Designing a minibinder against large ribosomal subunit protein uL30

Target, uL30 from the TACK group (possibly one domain of it): MPLFAVVRIKGTVNVRHDMRITMDLLNVRRKFWASVVPGTDSYMGMLEKVKDFVTYGEIDRETLKLLILKRGVTKNGERITEEVIRRNTNYGGIDEFVDALISEKVKLSDFNWIKPYFRLTPPKGGFKKSTKRPFSDGGELGYRGSSINELLRRMI

Starting minibinder: DEEDKKIQDFLLNITEKQFESLVEYLKNNEEEGIVVLILLVQRLMRAEDDEDFHILFQRILQMVKIVSEEEVMKYASEEEQKLLRLWYNHVNQ

A model of the two together, with the target as the first chain:
Amino acid sequence: MPLFAVVRIKGTVNVRHDMRITMDLLNVRRKFWASVVPGTDSYMGMLEKVKDFVTYGEIDRETLKLLILKRGVTKNGERITEEVIRRNTNYGGIDEFVDALISEKVKLSDFNWIKPYFRLTPPKGGFKKSTKRPFSDGGELGYRGSSINELLRRMI
Amino acid sequence: DEEDKKIQDFLLNITEKQFESLVEYLKNNEEEGIVVLILLVQRLMRAEDDEDFHILFQRILQMVKIVSEEEVMKYASEEEQKLLRLWYNHVNQ
């Protein structure tokens, strides 16, 4: 089952309560927040519901590693480093931590010491296409498959 | 109805520590827990401020973990049920 990265692109102005609740459950409360979720039927249904506000796709191992190291923050505000991982888990460092996440032995939400979301910057070079149209139709919204990794690297 | 609005505003404005204490009490007081959960949803439905919405969202998330879905749905309105299912479906997956 692949891991999906979810990136909030659109703000919250005049958004229905059920859409806001769904995005809060996905841990993308604010514009340019990102989260990582398993590709379960439940999460895929949530992503479909909010597809006009987010973009998402299958995150690869190297992008996930980069995301955690560059944007990962503890609930106390510390950046996530090798030492932070060793201090808070039985893992030897980032590679073992990422491998456990990719294999879905653990979820980020299983840990009480890490924030379940990542604050990103706007993408370097800006959005190349419309933020009002789906990726499949020449825009930026919704499912983008492995292209999520290129976008994330421009926002980390 | 005016009393309900006062209680709703109280549930929003108490501190996180005070709310956690309330949750501990409600674990063994299900009938009162159902009322609190419904009042929180009602307050969220009329929240205008983003931070208020977030506080209420998080408090509802805590409450659905201690209040039976079957029991609260007996008392919730149709619109409240629709919103509550989002939290319950998430915590039960």

Every structure and binding effect described here was predicted by computation, and none was measured in a laboratory.

1. Methionine in place of the binder's Leu86 ranked far lower than the starting design. The leucine, in helix 6, lay against the target's Asp18 and Ile21. Methionine kept both and reached Thr22 as well, while the binder's Gln93 lost touch with the target's Tyr43. The longer, more flexible chain may have filled this spot less snugly despite its extra reach.

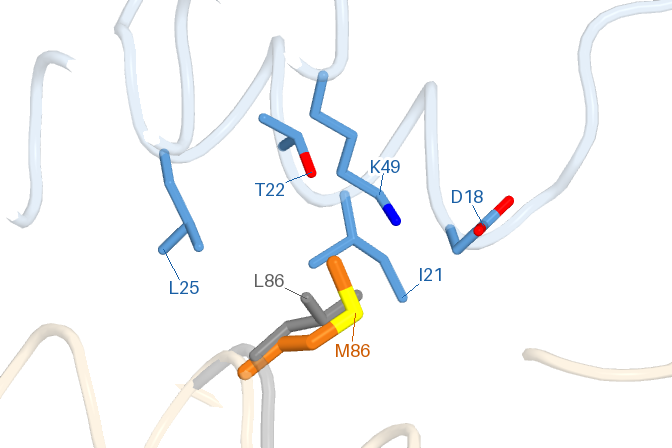
Methionine in place of binder Leu86 near target Asp18, Ile21 and Thr22, with the old side chain gray, the new one orange and the target's residues blue. Each close-up shows one of several predicted models, with close polar atoms joined by dashes; the discussion ignores those that don't recur across predictions.

2. Isoleucine in place of the binder's Leu86 scored below the starting design. It touched the same target residues, Asp18 and Ile21, so the contacts did not explain the drop. Isoleucine branches closer to the backbone than leucine, which may have suited the helix or the available space less well.

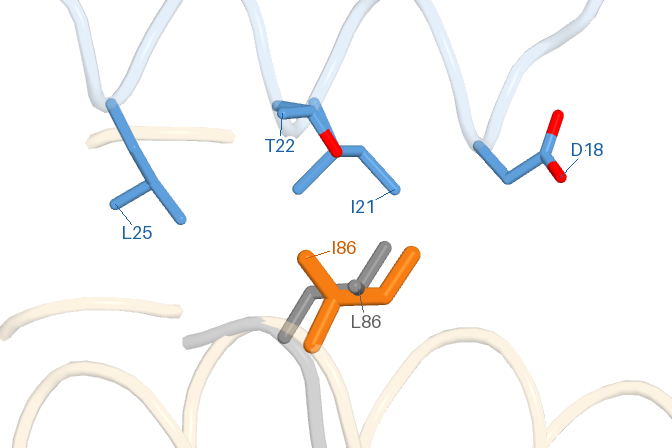
Isoleucine in place of binder Leu86, with target Asp18 and Ile21.

3. Phenylalanine in place of the binder's Leu86 was computed to be strongly unfavorable. The mutant could not be placed reliably on the target, leaving no new contacts to interpret. With the methionine and isoleucine results, this suggested that the space beside the target's Asp18 and Ile21 called for leucine's particular shape. The starting design remained the running best.

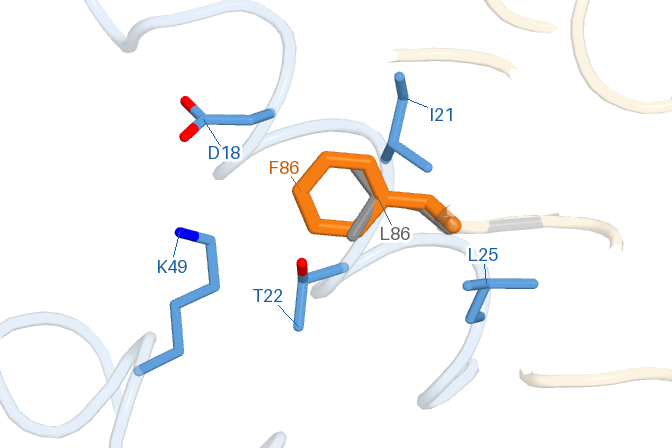
Phenylalanine in place of binder Leu86, with target Asp18, Ile21 and Thr22.

4. With valine in place of the binder's Phe57, the mutant ranked higher and became the running best. Valine, in helix 4, still met the target's Ile21, Asp24 and Leu25. Nearby, the binder's His54 and Gln58 gained hydrogen bonds to the target's Asp24, although binder Asp50 lost its salt bridge to Arg29 and binder Leu83 eased away from Ile21. The smaller side chain probably let these polar neighbors approach Asp24 while still covering the hydrophobic patch.

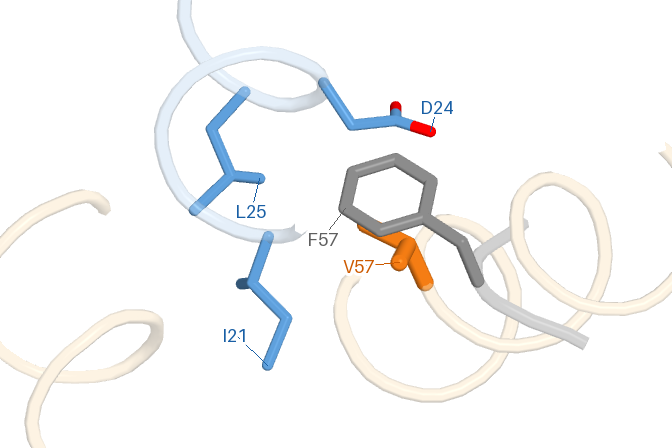
Valine in place of binder Phe57, with target Ile21, Asp24 and Leu25.

5. Glutamate in place of the binder's Asp50, together with glutamine in place of its Leu83, scored far below the running best. The longer acid paired with the target's Arg30 instead of Arg20, and the glutamine pressed a polar side chain against the target's Ile21, which leucine had only grazed. The binder's Leu44 gained a backbone hydrogen bond to the target's His17, but Val57 lost contact with the target's Ile21 and Leu25, and Trp87 with Leu25. That weakened hydrophobic cover was a plausible cause, though neither mutation could be blamed alone.

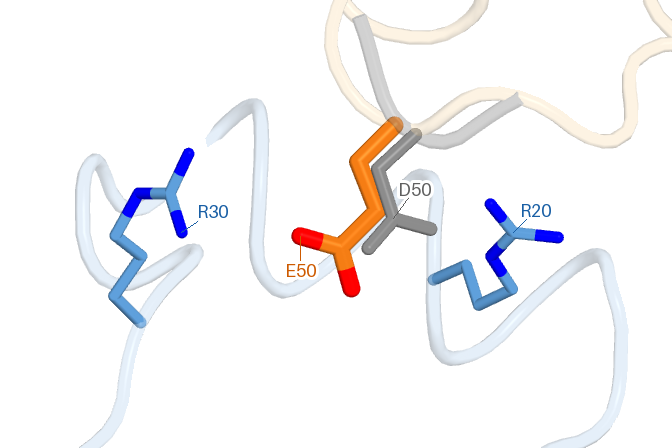
Glutamate in place of binder Asp50, with target Arg20 and Arg30.

6. Tyrosine in place of the binder's Lys82 was predicted to be neutral and was not kept. The lysine, in helix 6, had no lasting contact with the target. Tyrosine rested against the target's Asp18 and formed hydrogen bonds to it and to Lys49, as its hydroxyl can both donate and accept. Exposed hydrogen bonds compete with water, which may be why these brought no clear gain.

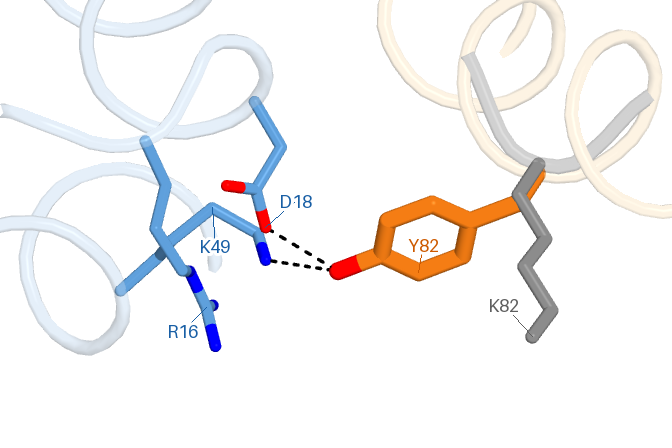
Tyrosine in place of binder Lys82, with target Arg16, Asp18 and Lys49.

7. The mutant with threonine in place of the binder's Trp87 and phenylalanine in place of its His90 was predicted to bind more weakly. Tryptophan had covered the target's Ile21 and Leu25, whereas threonine only brushed Ile21. Phenylalanine kept the histidine's contacts with the target's Leu25 and Tyr43 and added Met46. Helix 4 suffered too, with Val57 leaving the target's Ile21 and Leu25 and Phe53 leaving His17, and the binder's Lys82 came near the like-charged target Arg16. Losing the large ring may have unsettled the interface, but the two mutations were not separated.

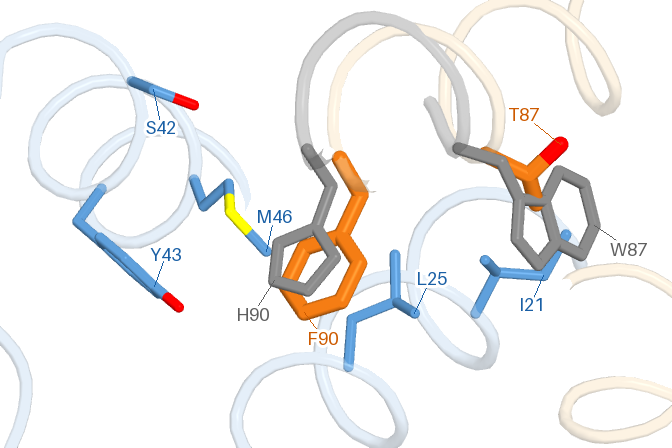
Threonine in place of binder Trp87 and phenylalanine in place of His90, with target Ile21, Leu25, Tyr43 and Met46.

8. Serine in place of the binder's Asp1 was computed to be favorable, and this mutant took over as the running best. Neither residue had a lasting contact with the target from the loop at the start of the chain, so the contacts offered no explanation.

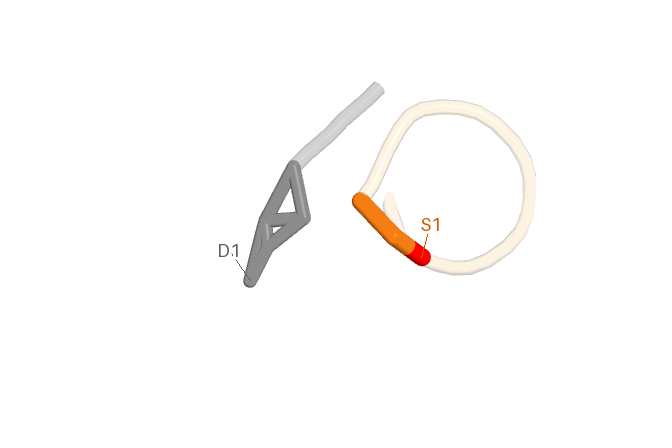
Serine in place of binder Asp1, with no target residue close enough to be drawn.

9. Phenylalanine in place of the binder's Trp87 ranked lower than the running best. The smaller ring still lay on the target's Ile21 and Leu25, and the binder's Leu44 and Leu83 moved onto Ile21. However, the binder's His90 lost the contact with the target's Met46 that it had in the running best. As with threonine, the result hinted that tryptophan's full bulk helped seat helix 6.

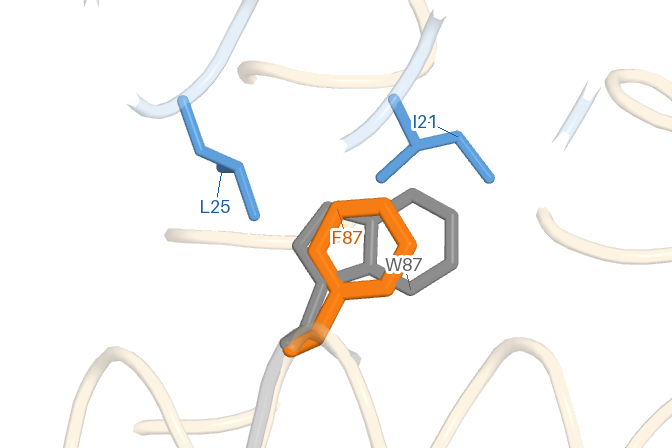
Phenylalanine in place of binder Trp87, with target Ile21 and Leu25.

10. Alanine in place of the binder's Val57 was predicted to be deleterious. Its methyl group only skimmed the target's Asp24 and no longer reached Ile21 or Leu25. The binder's Leu83 gained contact with Ile21, but His54, Trp87 and His90 drew back from the target's Asp24, Leu25 and Met46, respectively. Position 57 thus seemed to have an optimal size, with phenylalanine too bulky and alanine too small.

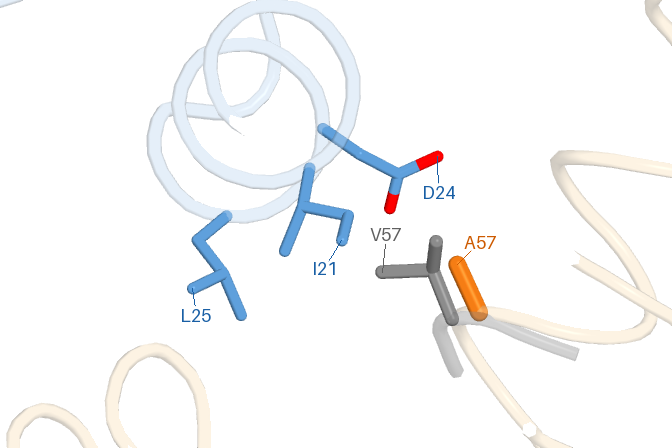
Alanine in place of binder Val57, with target Ile21, Asp24 and Leu25.

11. Tyrosine in place of the binder's Lys82, combined with phenylalanine in place of its His90, scored above the running best and replaced it. Tyrosine again hydrogen-bonded to the target's Asp18 and Lys49. Phenylalanine met the same target residues as the histidine, Leu25, Tyr43 and Met46, but offered these largely hydrophobic side chains a nonpolar ring. The binder's Leu83 also settled against the target's Ile21. Tyrosine alone had been neutral on an earlier design, so the gain may have come from phenylalanine or from the pairing, but phenylalanine was never tested alone.

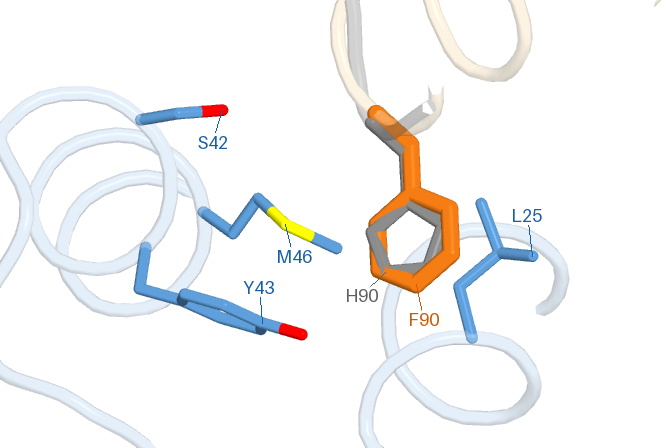
Phenylalanine in place of binder His90, with target Leu25, Tyr43 and Met46.

12. Proline in place of the binder's Asp50 ranked about level with the running best and was not carried forward. It gave up the salt bridge to the target's Arg20 and made only slight contact there. That charge pair was apparently dispensable, or its loss was offset by proline, which is often tolerated near the start of a helix.

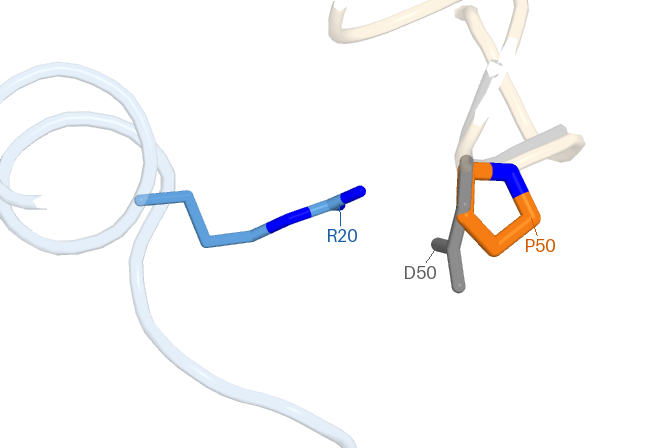
Proline in place of binder Asp50, with target Arg20.

13. Serine in place of the binder's Asn89 was predicted to be neutral, leaving the running best unchanged. Both small polar side chains made only glancing contact with the target's Ser42, so there was probably little to gain or lose at this edge of helix 6.

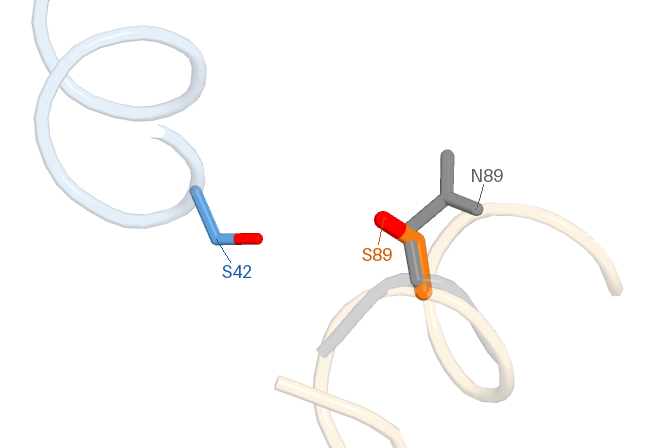
Serine in place of binder Asn89, with target Ser42.

14. With tyrosine in place of both the binder's His54 and its Leu86, the mutant was predicted to bind much more weakly. Tyr54 still lay against the target's Asp24 and Arg29, but traded the histidine's hydrogen bonds to them for one to the Arg29 backbone. Tyr86 hydrogen-bonded to the target's Asp18 and stayed against Lys49, yet lost Ile21. The binder's Val57 also came away from the target's Ile21 and Leu25, and Glu51 lost its salt bridge to Arg29. The larger rings may have pushed the surfaces apart, consistent with the earlier phenylalanine at 86, although each mutation's share was unknown.

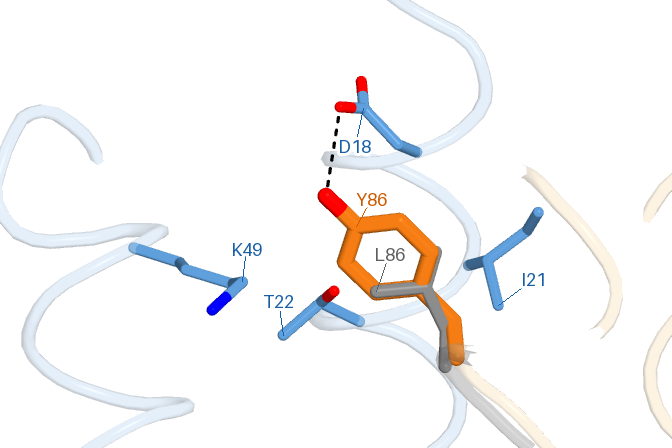
Tyrosine in place of binder Leu86, with target Asp18, Ile21 and Lys49.

15. Aspartate in place of the binder's Glu51 scored about the same as the running best and was not adopted. The shorter acid, in helix 4, formed its salt bridge with the target's Arg30 instead of Arg29. The adjacent arginines seemed to serve equally well as partners.

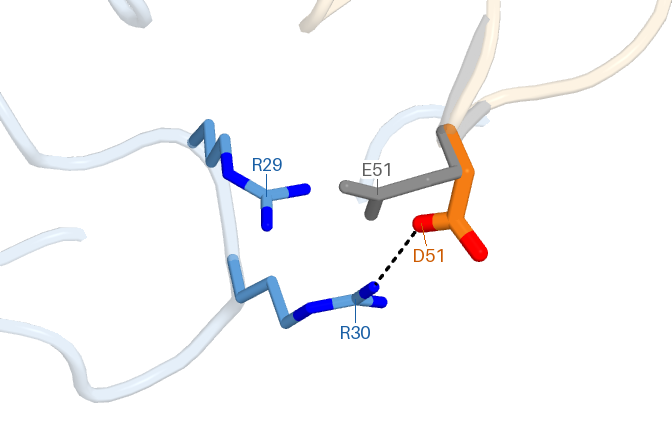
Aspartate in place of binder Glu51, with target Arg29 and Arg30.

16. Tyrosine in place of the binder's Leu44 ranked far lower and was discarded. The leucine had reached from helix 3 to the target's Ile21, whereas the mutant gave no trustworthy binding arrangement. A bulky ring with a polar tip may have crowded the interface or disturbed the binder's own helices.

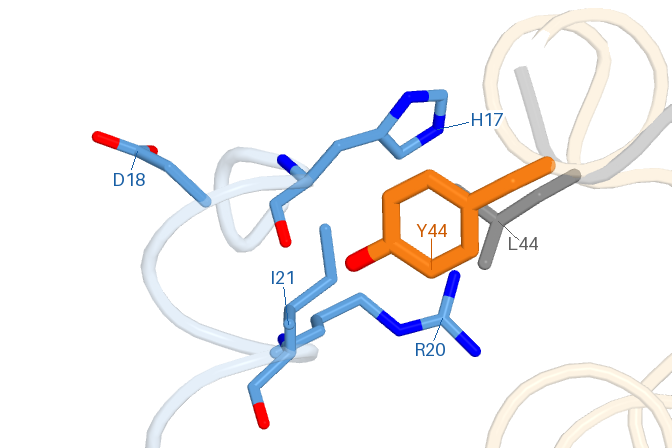
Tyrosine in place of binder Leu44, laid onto the earlier design's pose, with target His17, Asp18, Arg20 and Ile21.

The best design overall was mutant 11, carrying serine in place of Asp1, valine in place of Phe57, tyrosine in place of Lys82 and phenylalanine in place of His90. It ranked far higher than the starting design, and its interface was predicted with confidence.

Final minibinder: SEEDKKIQDFLLNITEKQFESLVEYLKNNEEEGIVVLILLVQRLMRAEDDEDFHILVQRILQMVKIVSEEEVMKYASEEEQYLLRLWYNFVNQ

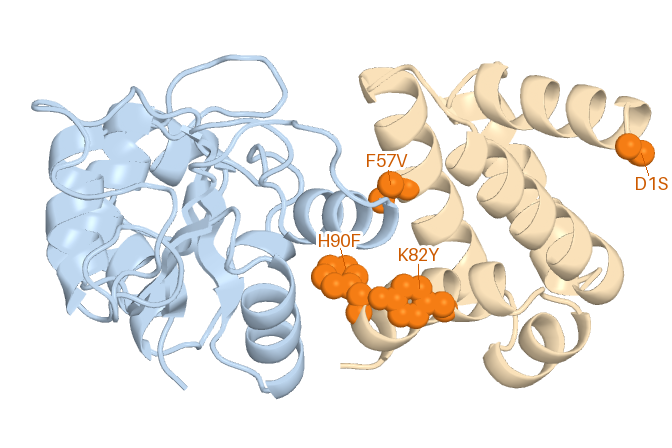
The whole final complex, with the target pale blue, the binder pale orange and the side chains that differ from the start as orange spheres.

For this target, the predictions favored closely fitted hydrophobic cover over its Ile21 and Leu25, supplied by the binder's Leu44, Phe53, Val57, Leu61, Leu83, Leu86, Trp87 and Phe90. Size and shape mattered wherever they were tested singly: valine did best at 57, leucine at 44 and 86, and tryptophan at 87. Phenylalanine at 90, facing the target's Leu25, Tyr43 and Met46, was favored in combination with tyrosine at 82, facing Asp18 and Lys49.

Around that center, the favored design had hydrogen-bonding side chains at binder positions 54 and 58 for the target's Asp24, and an acid at 51 for its arginines. Binder positions 50, 51 and 89 each tolerated a substitution, and serine was preferred at position 1 for no evident reason. The predictions argued against aromatic rings at 44, 57 and 86, against shrinking Val57 or Trp87, and against changes that lifted Val57 off the target's Ile21 and Leu25, even when they added hydrogen bonds elsewhere.